User: The target is a glycosyl hydrolase family 32 C-terminal domain-containing protein from a Mesorhizobium species.

Target sequence: MDLGDGAVEILLELAAPGSAFRIDFEHPDLELGVEQNADGLAILYEASSDRTSPRYLARGARAKSLRIFLDRGSIEVFADDGRWTGTKRLRTFAPVRAGRISAGIENLTAAATWQLRL

Starting minibinder: MTDEEYSKKFDKYYEKAFKNFKKDYENTPPKDRKKLINLFIRHIARFAKITKEGGVIPPTPAWSSDFYEQ

Predicted complex (target, then binder):
């Protein structure tokens, strides 16, 4: 999905609480993503290249819905209306350009994006 | 959760978030500090709205900082 040049909100709905998925974001300077698996819900961030280390928002989270905000310099995840939340300040203010569901696309029942007015 | 209970929990979150924001601010070049302030304000507004509507403030790291790219 093309995310434009500004800040965006991404909504994801999953088939069931805790469904596995991964979304990777295309950024000129960063490796960035969000993942849910058996360990929980995590923000995946380039500065933590050891993806076997826990870098998750909420250990044991079993989210069904997510609101992901990609602002100019941060990523924020609010799962199940704020039951689980995480925020990561990015090392750059450059916008994320695109997002791709790299795993678990069959587990998504809805996906939508909105441009945010800053 | 009552408004009073939420306010107490939010104040604790804000205290941690602001402490981390201060470190982030100190490590940010002066030319980008206004962008960082505005980003923090937007975060706080979004966090407050969503968590108040959801009726919870989960135990989570508040505003994690990173180094500004050279």
């Amino acid at each position: 999905m093309d995310l434009g040049d500004g800040a965006v909100e991404i909504l994801l709905e999953l088939a069931a609480p805790g469904s596995a998925f991964r979304i990777d974001f295309e950024h000129p300077d960063l490796e960035l993503g969000v993942e849910q698996n058996a360990d929980g819900l995590a923000i995946l961030y380039e500065a933590s290249s050891d993806r076997t280390s826990p870098r998750y928002l909420a250990r044991g989270a079993r989210a069904k819905s997510l609101r992901i905000f990609l602002d100019r310099g941060s990523i924020e995840v609010f799962a199940d209306d704020g039951r689980w939340t995480g925020t990561k300040r990015l090392r750059t203010f450059a916008p994320v350009r695109a997002g791709r569901i790299s795993a678990g696309i069959e587990n998504l029942t809805a996906a939508a994006t909105w441009q945010l007015r800053l | 959760m009552t408004d009073e209970e939420y306010s107490k929990k939010f104040d604790k979150y804000y205290e941690k978030a602001f402490k981390n924001f201060k470190k982030d601010y100190e490590n940010t070049p002066p030319k980008d500090r206004k962008k960082l302030i505005n980003l923090f304000i937007r975060h706080i507004a979004r966090f407050a709205k969503i968590t108040k509507e959801g009726g919870v403030i989960p135990p989570t790291p508040a505003w994690s900082s990173d180094f500004y790219e050279q």

Advisor: All structures and binding outcomes here are computational estimates, and none has been measured.

User: Do the binder swaps D24I, F47V and V56S weaken or strengthen its association with the target?

Advisor: They are predicted to weaken it greatly. Binder Asp24 forms a salt bridge with target Arg89, which isoleucine cannot do. The other swaps shrink side chains resting on target Phe78 and Gly82. Any of these losses could matter, but the variant has no reliable pose to inspect.

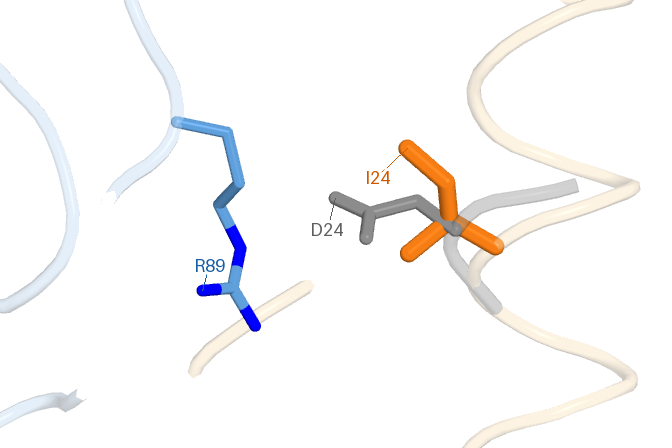
D24I overlaid on the earlier pose near target Arg89, with the old side chain gray, the new one orange and target residues blue. In every panel, a dashed line is a polar contact in that particular model; only those that persist from model to model count as bonds in the text.

User: If we make R46K, Y68W and E69Q, do we lose affinity?

Advisor: Yes, predicted affinity falls. Binder Arg46 bridges both Asp71 and Glu76 of the target, whereas lysine, with its smaller charged group, bridges only Glu76. That loss may outweigh the new tryptophan's packing against target Arg89 and Phe93. Binder position 69 makes no lasting contact either way.

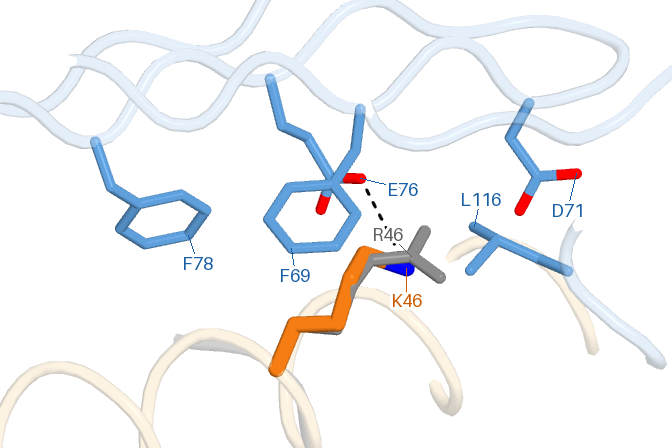
R46K with target Phe69, Asp71 and Glu76.

User: Is binding preserved, improved or reduced following S7V, K35E and T60S?

Advisor: Sharply reduced, in the prediction. Binder position 7 stays off the interface, position 35 still meets target Phe93, and serine, like threonine, hydrogen-bonds to target Thr85. These contacts don't explain the drop.

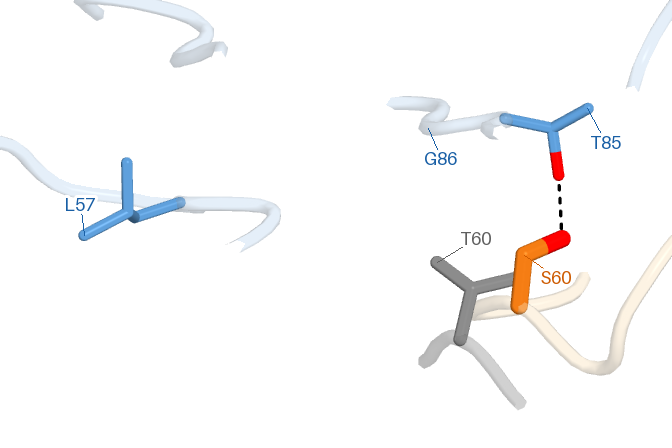
T60S with target Leu57, Thr85 and Gly86.

User: Tighter or looser binding after L36Y, L39F and I50A?

Advisor: Much looser, as modelled, with no dependable pose. Binder Leu36 lies against target Arg89, and binder Leu39 against target Asp71, Gly73 and Ser74, where aromatic rings may be too bulky. Alanine probably also gives up binder Ile50's packing against target Arg67, Phe69 and Phe78.

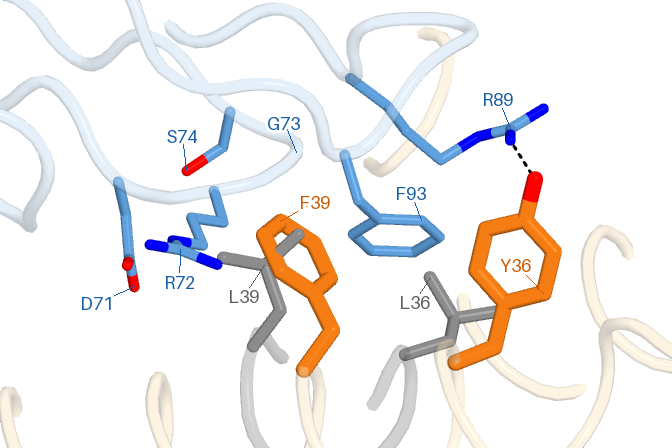
L39F and L36Y with target Asp71, Gly73, Ser74 and Arg89.

User: Would a variant with R42H, R46N and E69L bind more weakly than the working design, or more strongly?

Advisor: Far more weakly, the prediction suggests, and its placement is uncertain. Binder Arg42 and Arg46 both pair with target Asp71, and the latter also with target Glu76. Shorter, largely neutral replacements would probably leave those acids without their charged partners.

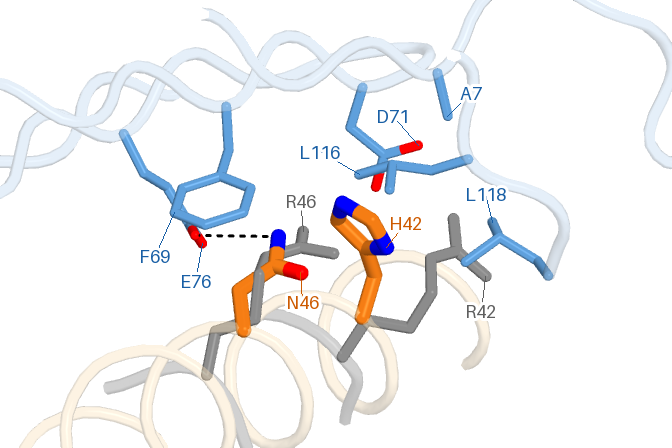
R46N and R42H with target Phe69, Asp71, Glu76 and Leu118.

User: Suppose R42K, S64N and E69Q are present. Does this become a poorer binder?

Advisor: Yes, a much poorer one is predicted. Lysine keeps the charge that binder Arg42 offers target Asp71, binder Ser64 only grazes the target, and binder Glu69 has no stable contact. Without a trustworthy new pose, the cause is unclear.

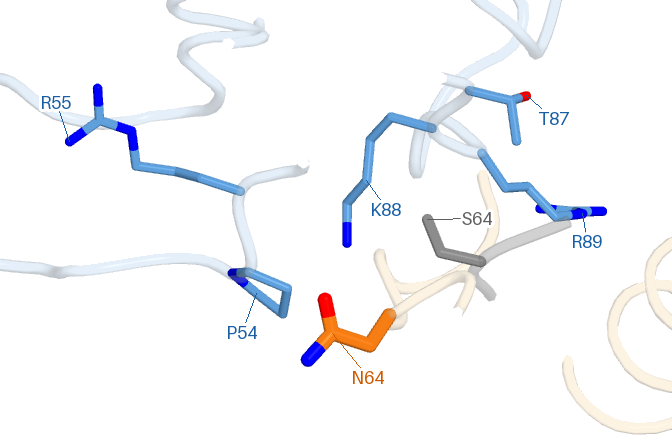
S64N with target Thr87, Lys88 and Arg89.

User: Do D32Y, L39K and P58D weaken or strengthen the association?

Advisor: They weaken it, by the computed estimate. The tyrosine keeps contact with target Phe93, and the lysine adds a salt bridge to target Asp71 plus nearby hydrogen bonds. But binder Pro58 sits against target Arg83, Trp84 and Thr85, while aspartate hardly reaches that strand. The lost packing may outweigh the polar gains.

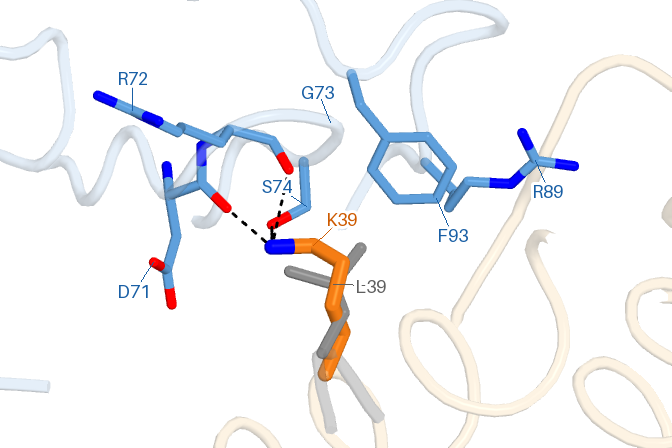
L39K with target Asp71, Arg72, Gly73 and Ser74.

User: If we make R46D, P58H and S64Q, do we lose affinity?

Advisor: Yes, expected affinity falls steeply, and no clear pose emerges. Replacing binder Arg46 with aspartate would put a negative charge beside target Asp71 and Glu76. Repulsion is a plausible cause, though the two loop swaps may contribute.

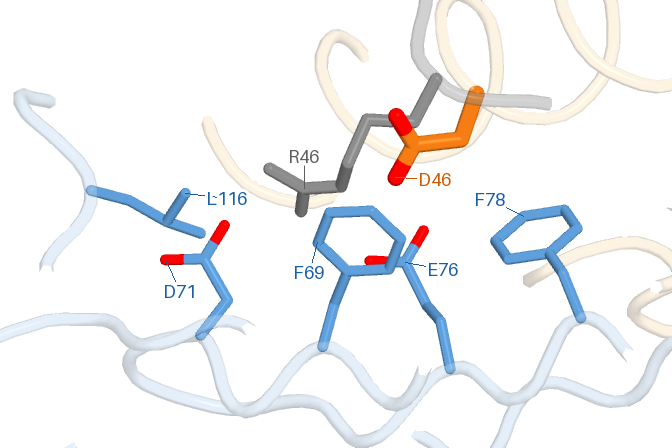
R46D overlaid on the earlier pose, with target Phe69, Asp71 and Glu76.

User: Is binding preserved, improved or reduced following R46Q, P58N and E69W?

Advisor: Predicted binding is greatly reduced. Glutamine can hydrogen-bond but lacks the charge behind binder Arg46's salt bridges, and asparagine may fit the target strand less well than binder Pro58. The pose is too uncertain to say what the tryptophan does.

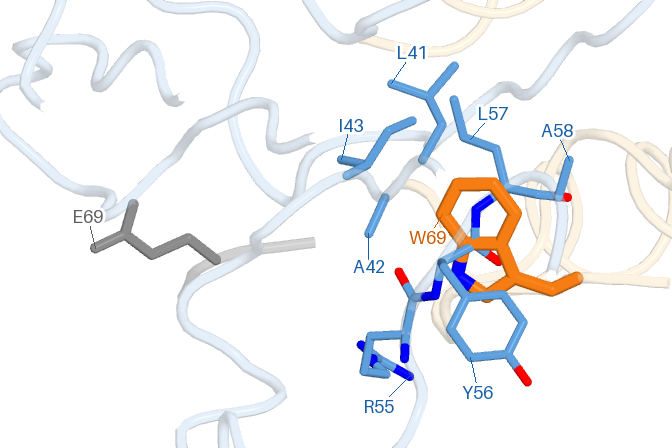
E69W overlaid on the earlier pose, with target Ile43, Arg55, Tyr56 and Leu57.

User: Tighter or looser after L39F, R42Q and T60V?

Advisor: Far looser, in the model, with no settled placement. Glutamine cannot keep binder Arg42's salt bridge to target Asp71, and valine lacks the hydroxyl of binder Thr60, which hydrogen-bonds to the backbone of target Thr85. Phenylalanine may also crowd the turn at target Gly73.

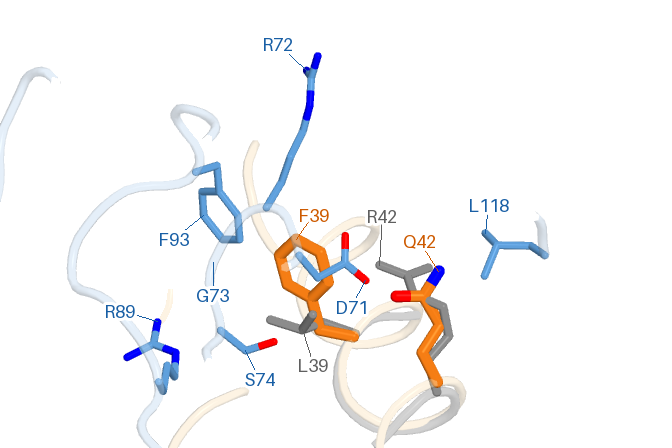
L39F and R42Q with target Asp71, Gly73, Ser74 and Leu118.

User: Would L36Q, R46K and E69Y give weaker or stronger binding than the working design?

Advisor: Much weaker binding is expected, and the pose is unresolved. R46K appeared earlier with a smaller loss, so the accompanying swaps probably matter. One puts a polar side chain where binder Leu36 leans on target Arg89.

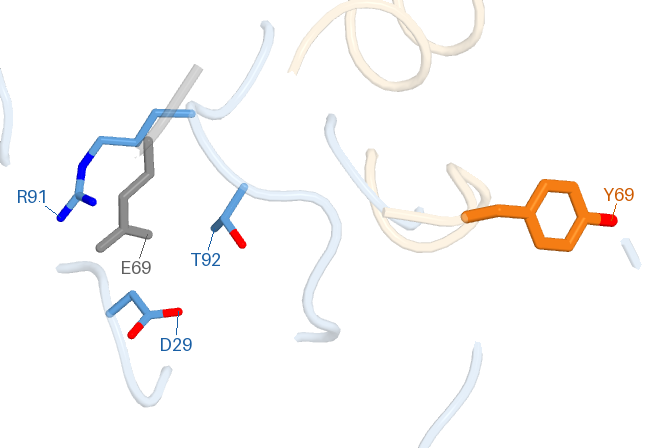
E69Y overlaid on the earlier pose, with target Asp29, Arg91 and Thr92.

User: Suppose we have L39T, R46K and S64E. Is it a poorer binder?

Advisor: Yes, far poorer by prediction. Threonine may not fill binder Leu39's place against target Gly73 and Ser74, and lysine may again fail to span both target acids. There is no reliable pose to confirm either idea.

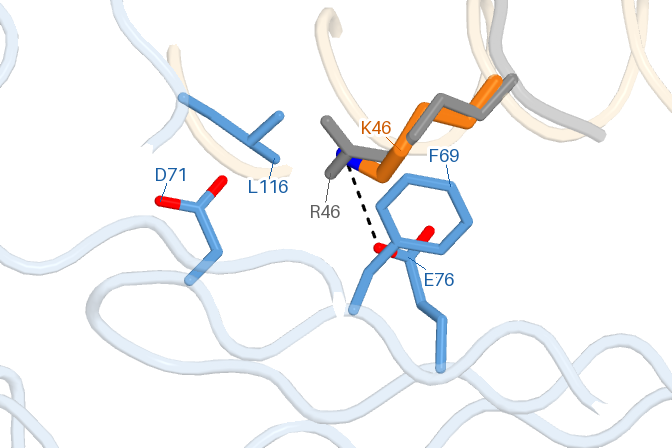
R46K with target Phe69, Asp71, Glu76 and Leu116.

User: Do R42K, S65N and F67M weaken or strengthen the association?

Advisor: They weaken the modelled association. Lysine keeps the salt bridge to target Asp71 but loses arginine's contact with target Leu118. Binder Asn65 gains a backbone hydrogen bond to target Lys88, and the methionine settles against target Ile43, Arg55 and Lys88. The decline despite these gains hints that binder Arg42 contributes shape as well as charge.

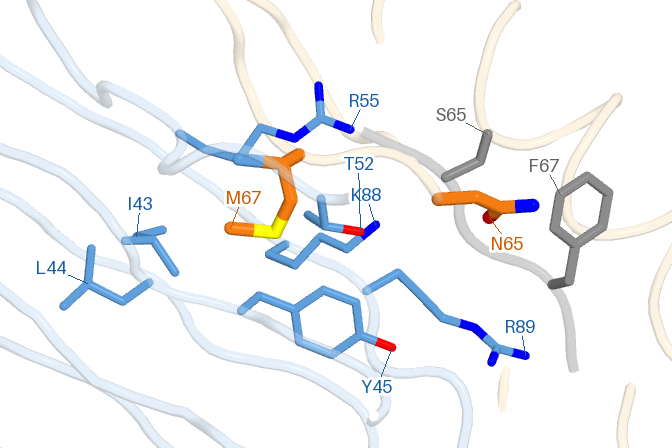
F67M and S65N with target Ile43, Arg55 and Lys88, the old binder overlaid on the new pose.

User: If we make K12E, P58E and S64G, do we lose affinity?

Advisor: No, we gain predicted affinity, and all three swaps enter the working design. Binder Glu58 touches only Arg83 of the target strand that proline covered. Its charge may suit that arginine, with a reach that aspartate lacked. Binder position 12 stays off the interface, and binder Gly64, like serine, only brushes target Thr87, Lys88 and Arg89. The contacts don't establish which swap helps.

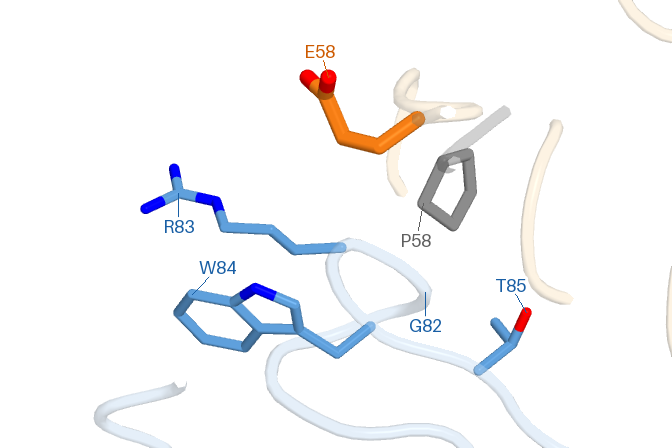
P58E with target Gly82, Arg83, Trp84 and Thr85.

User: Is binding preserved, improved or reduced following K35R, E58P and T60S?

Advisor: Reduced, according to the prediction. Arginine keeps the contact with target Phe93, but the restored proline meets target Thr85 instead of Arg83, and serine loses threonine's hydrogen bond and packing with target Thr85. Binder Asp24 and Phe47 also lose some packing. A less secure loop may be responsible.

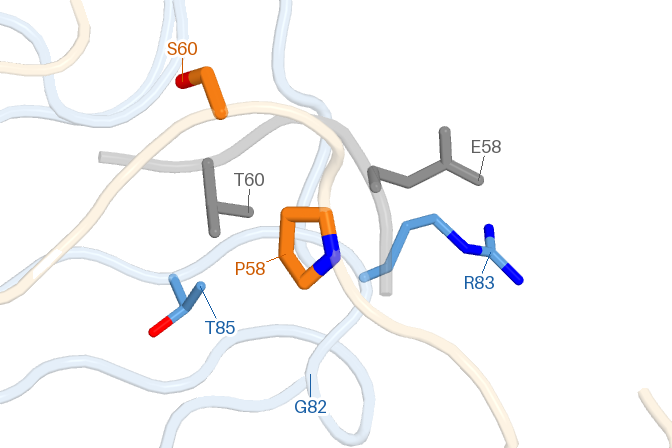
E58P and T60S with target Gly82, Arg83 and Thr85.

User: Tighter or looser after R42K, R46K and I50L?

Advisor: Much looser, as computed, with no convincing pose. These swaps look conservative, but each lysine has already lost a contact its arginine made. Leucine also changes the branching where binder Ile50 fits against target Arg67, Phe69, Phe78 and Asp81. Small mismatches may add up.

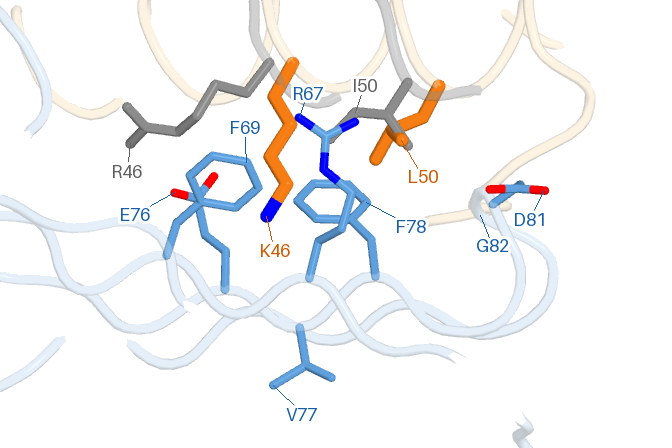
R46K and I50L overlaid on the earlier pose, with target Arg67, Phe69, Glu76 and Phe78.

User: Would D32F, R42L and F67W make binding weaker or stronger than in the working design?

Advisor: Far weaker, the model suggests, and it cannot place the variant reliably. Leucine removes the charge that binder Arg42 pairs with target Asp71. Binder Phe67 now rests on target Tyr56, Gly86 and Lys88, where tryptophan may not fit. The effect of the new phenylalanine near target Phe93 is unclear.

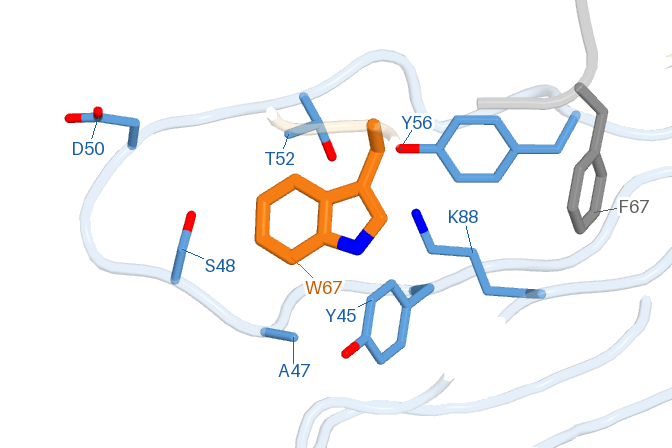
F67W overlaid on the earlier pose, with target Tyr45, Tyr56 and Lys88.

User: Suppose K35E, V56K and F67D are present. Does the binder become poorer?

Advisor: No, it is predicted to be better, and this becomes the working design. Binder Glu35 still meets target Phe93, binder Lys56 lies against target Arg83 despite their like charges, and binder Asp67 gives up phenylalanine's contacts. None of that explains a gain. However, binder Thr51, Thr60 and Pro61 pick up packing with target Gly82, Trp84 and Leu57, respectively, so the loop may seat better, although binder Asp24 loses packing against target Arg89. K35E also featured in a large loss, so it earns no credit alone.

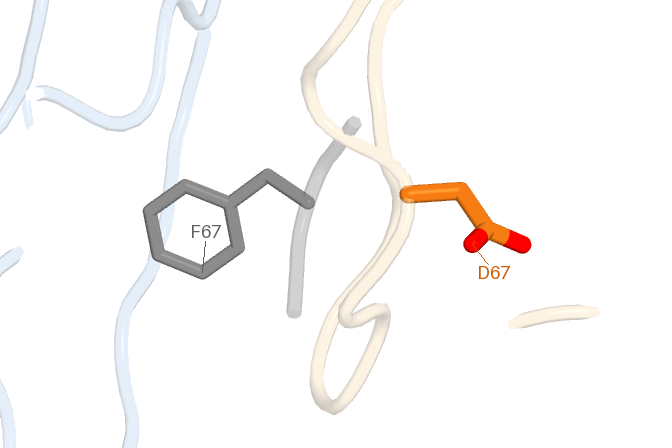
F67D with the old binder overlaid on the new pose and no target residue near enough to draw.

User: Do E35S, R42L and G54I weaken or strengthen the association?

Advisor: They are expected to weaken it greatly, and the pose becomes uncertain. Losing binder Arg42's salt bridge to target Asp71 is again a likely contributor. Serine also shortens the side chain facing target Phe93, and isoleucine adds bulk near target Asp81.

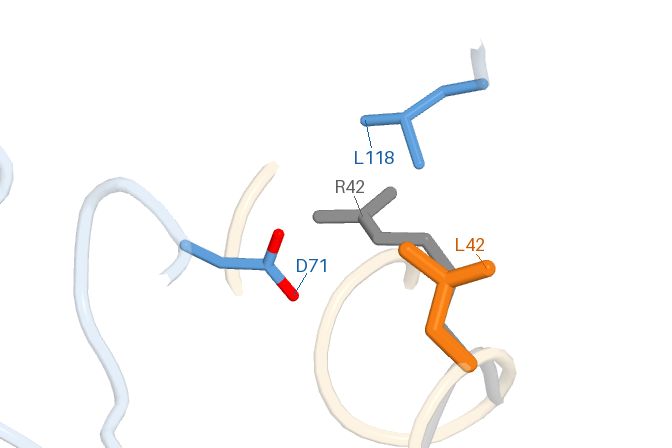
R42L with target Asp71 and Leu118.

User: Which design comes out best overall?

Advisor: The predictions favor the one carrying K12E, K35E, V56K, P58E, S64G and F67D, whose interface is modelled with confidence.

Final sequence: MTDEEYSKKFDEYYEKAFKNFKKDYENTPPKDRKELINLFIRHIARFAKITKEGGKIEPTPAWGSDDYEQ

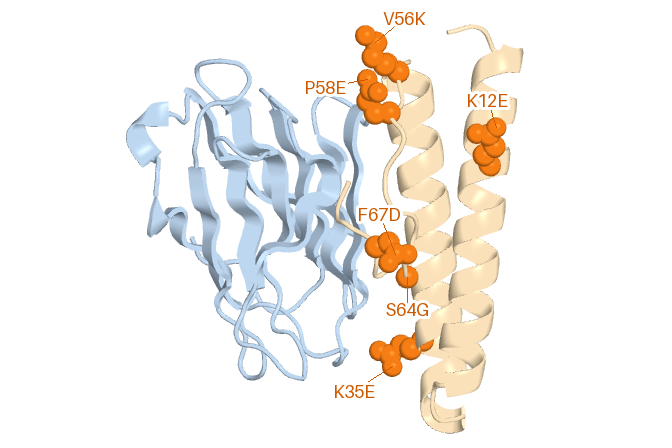
The final complex, with the target pale blue, the binder pale orange and side chains that differ from the start as orange spheres.

User: What does this target want from a binder?

Advisor: The predictions favor arginines at binder positions 42 and 46 on the second helix, together pairing with target Asp71 and Glu76 while lying against target Leu118 and Phe69. Binder His43, never varied, also hydrogen-bonds to target Glu76. Hydrophobic side chains flank this charged center: binder Leu39 at the target's Gly73 turn, and binder Phe47 and Ile50 over target Phe78. Binder Asp24 and Leu36 engage target Arg89.

In the binder's loop, the favored design has glutamate at 58, which ends up forming a salt bridge and a backbone hydrogen bond with target Arg83, and threonine at 60, hydrogen-bonded to target Thr85. Binder Asp66 pairs with target Lys88, and binder Tyr68 covers target Arg55, Tyr56 and Leu57.

Every trial combines swaps, so rules for single positions remain inferences. Still, the predictions argue against replacing either arginine, even with lysine, reshaping the helix's hydrophobic contacts, or exchanging binder Thr60 for serine or valine. They leave more room for change at binder positions 12, 35, 56, 64 and 67.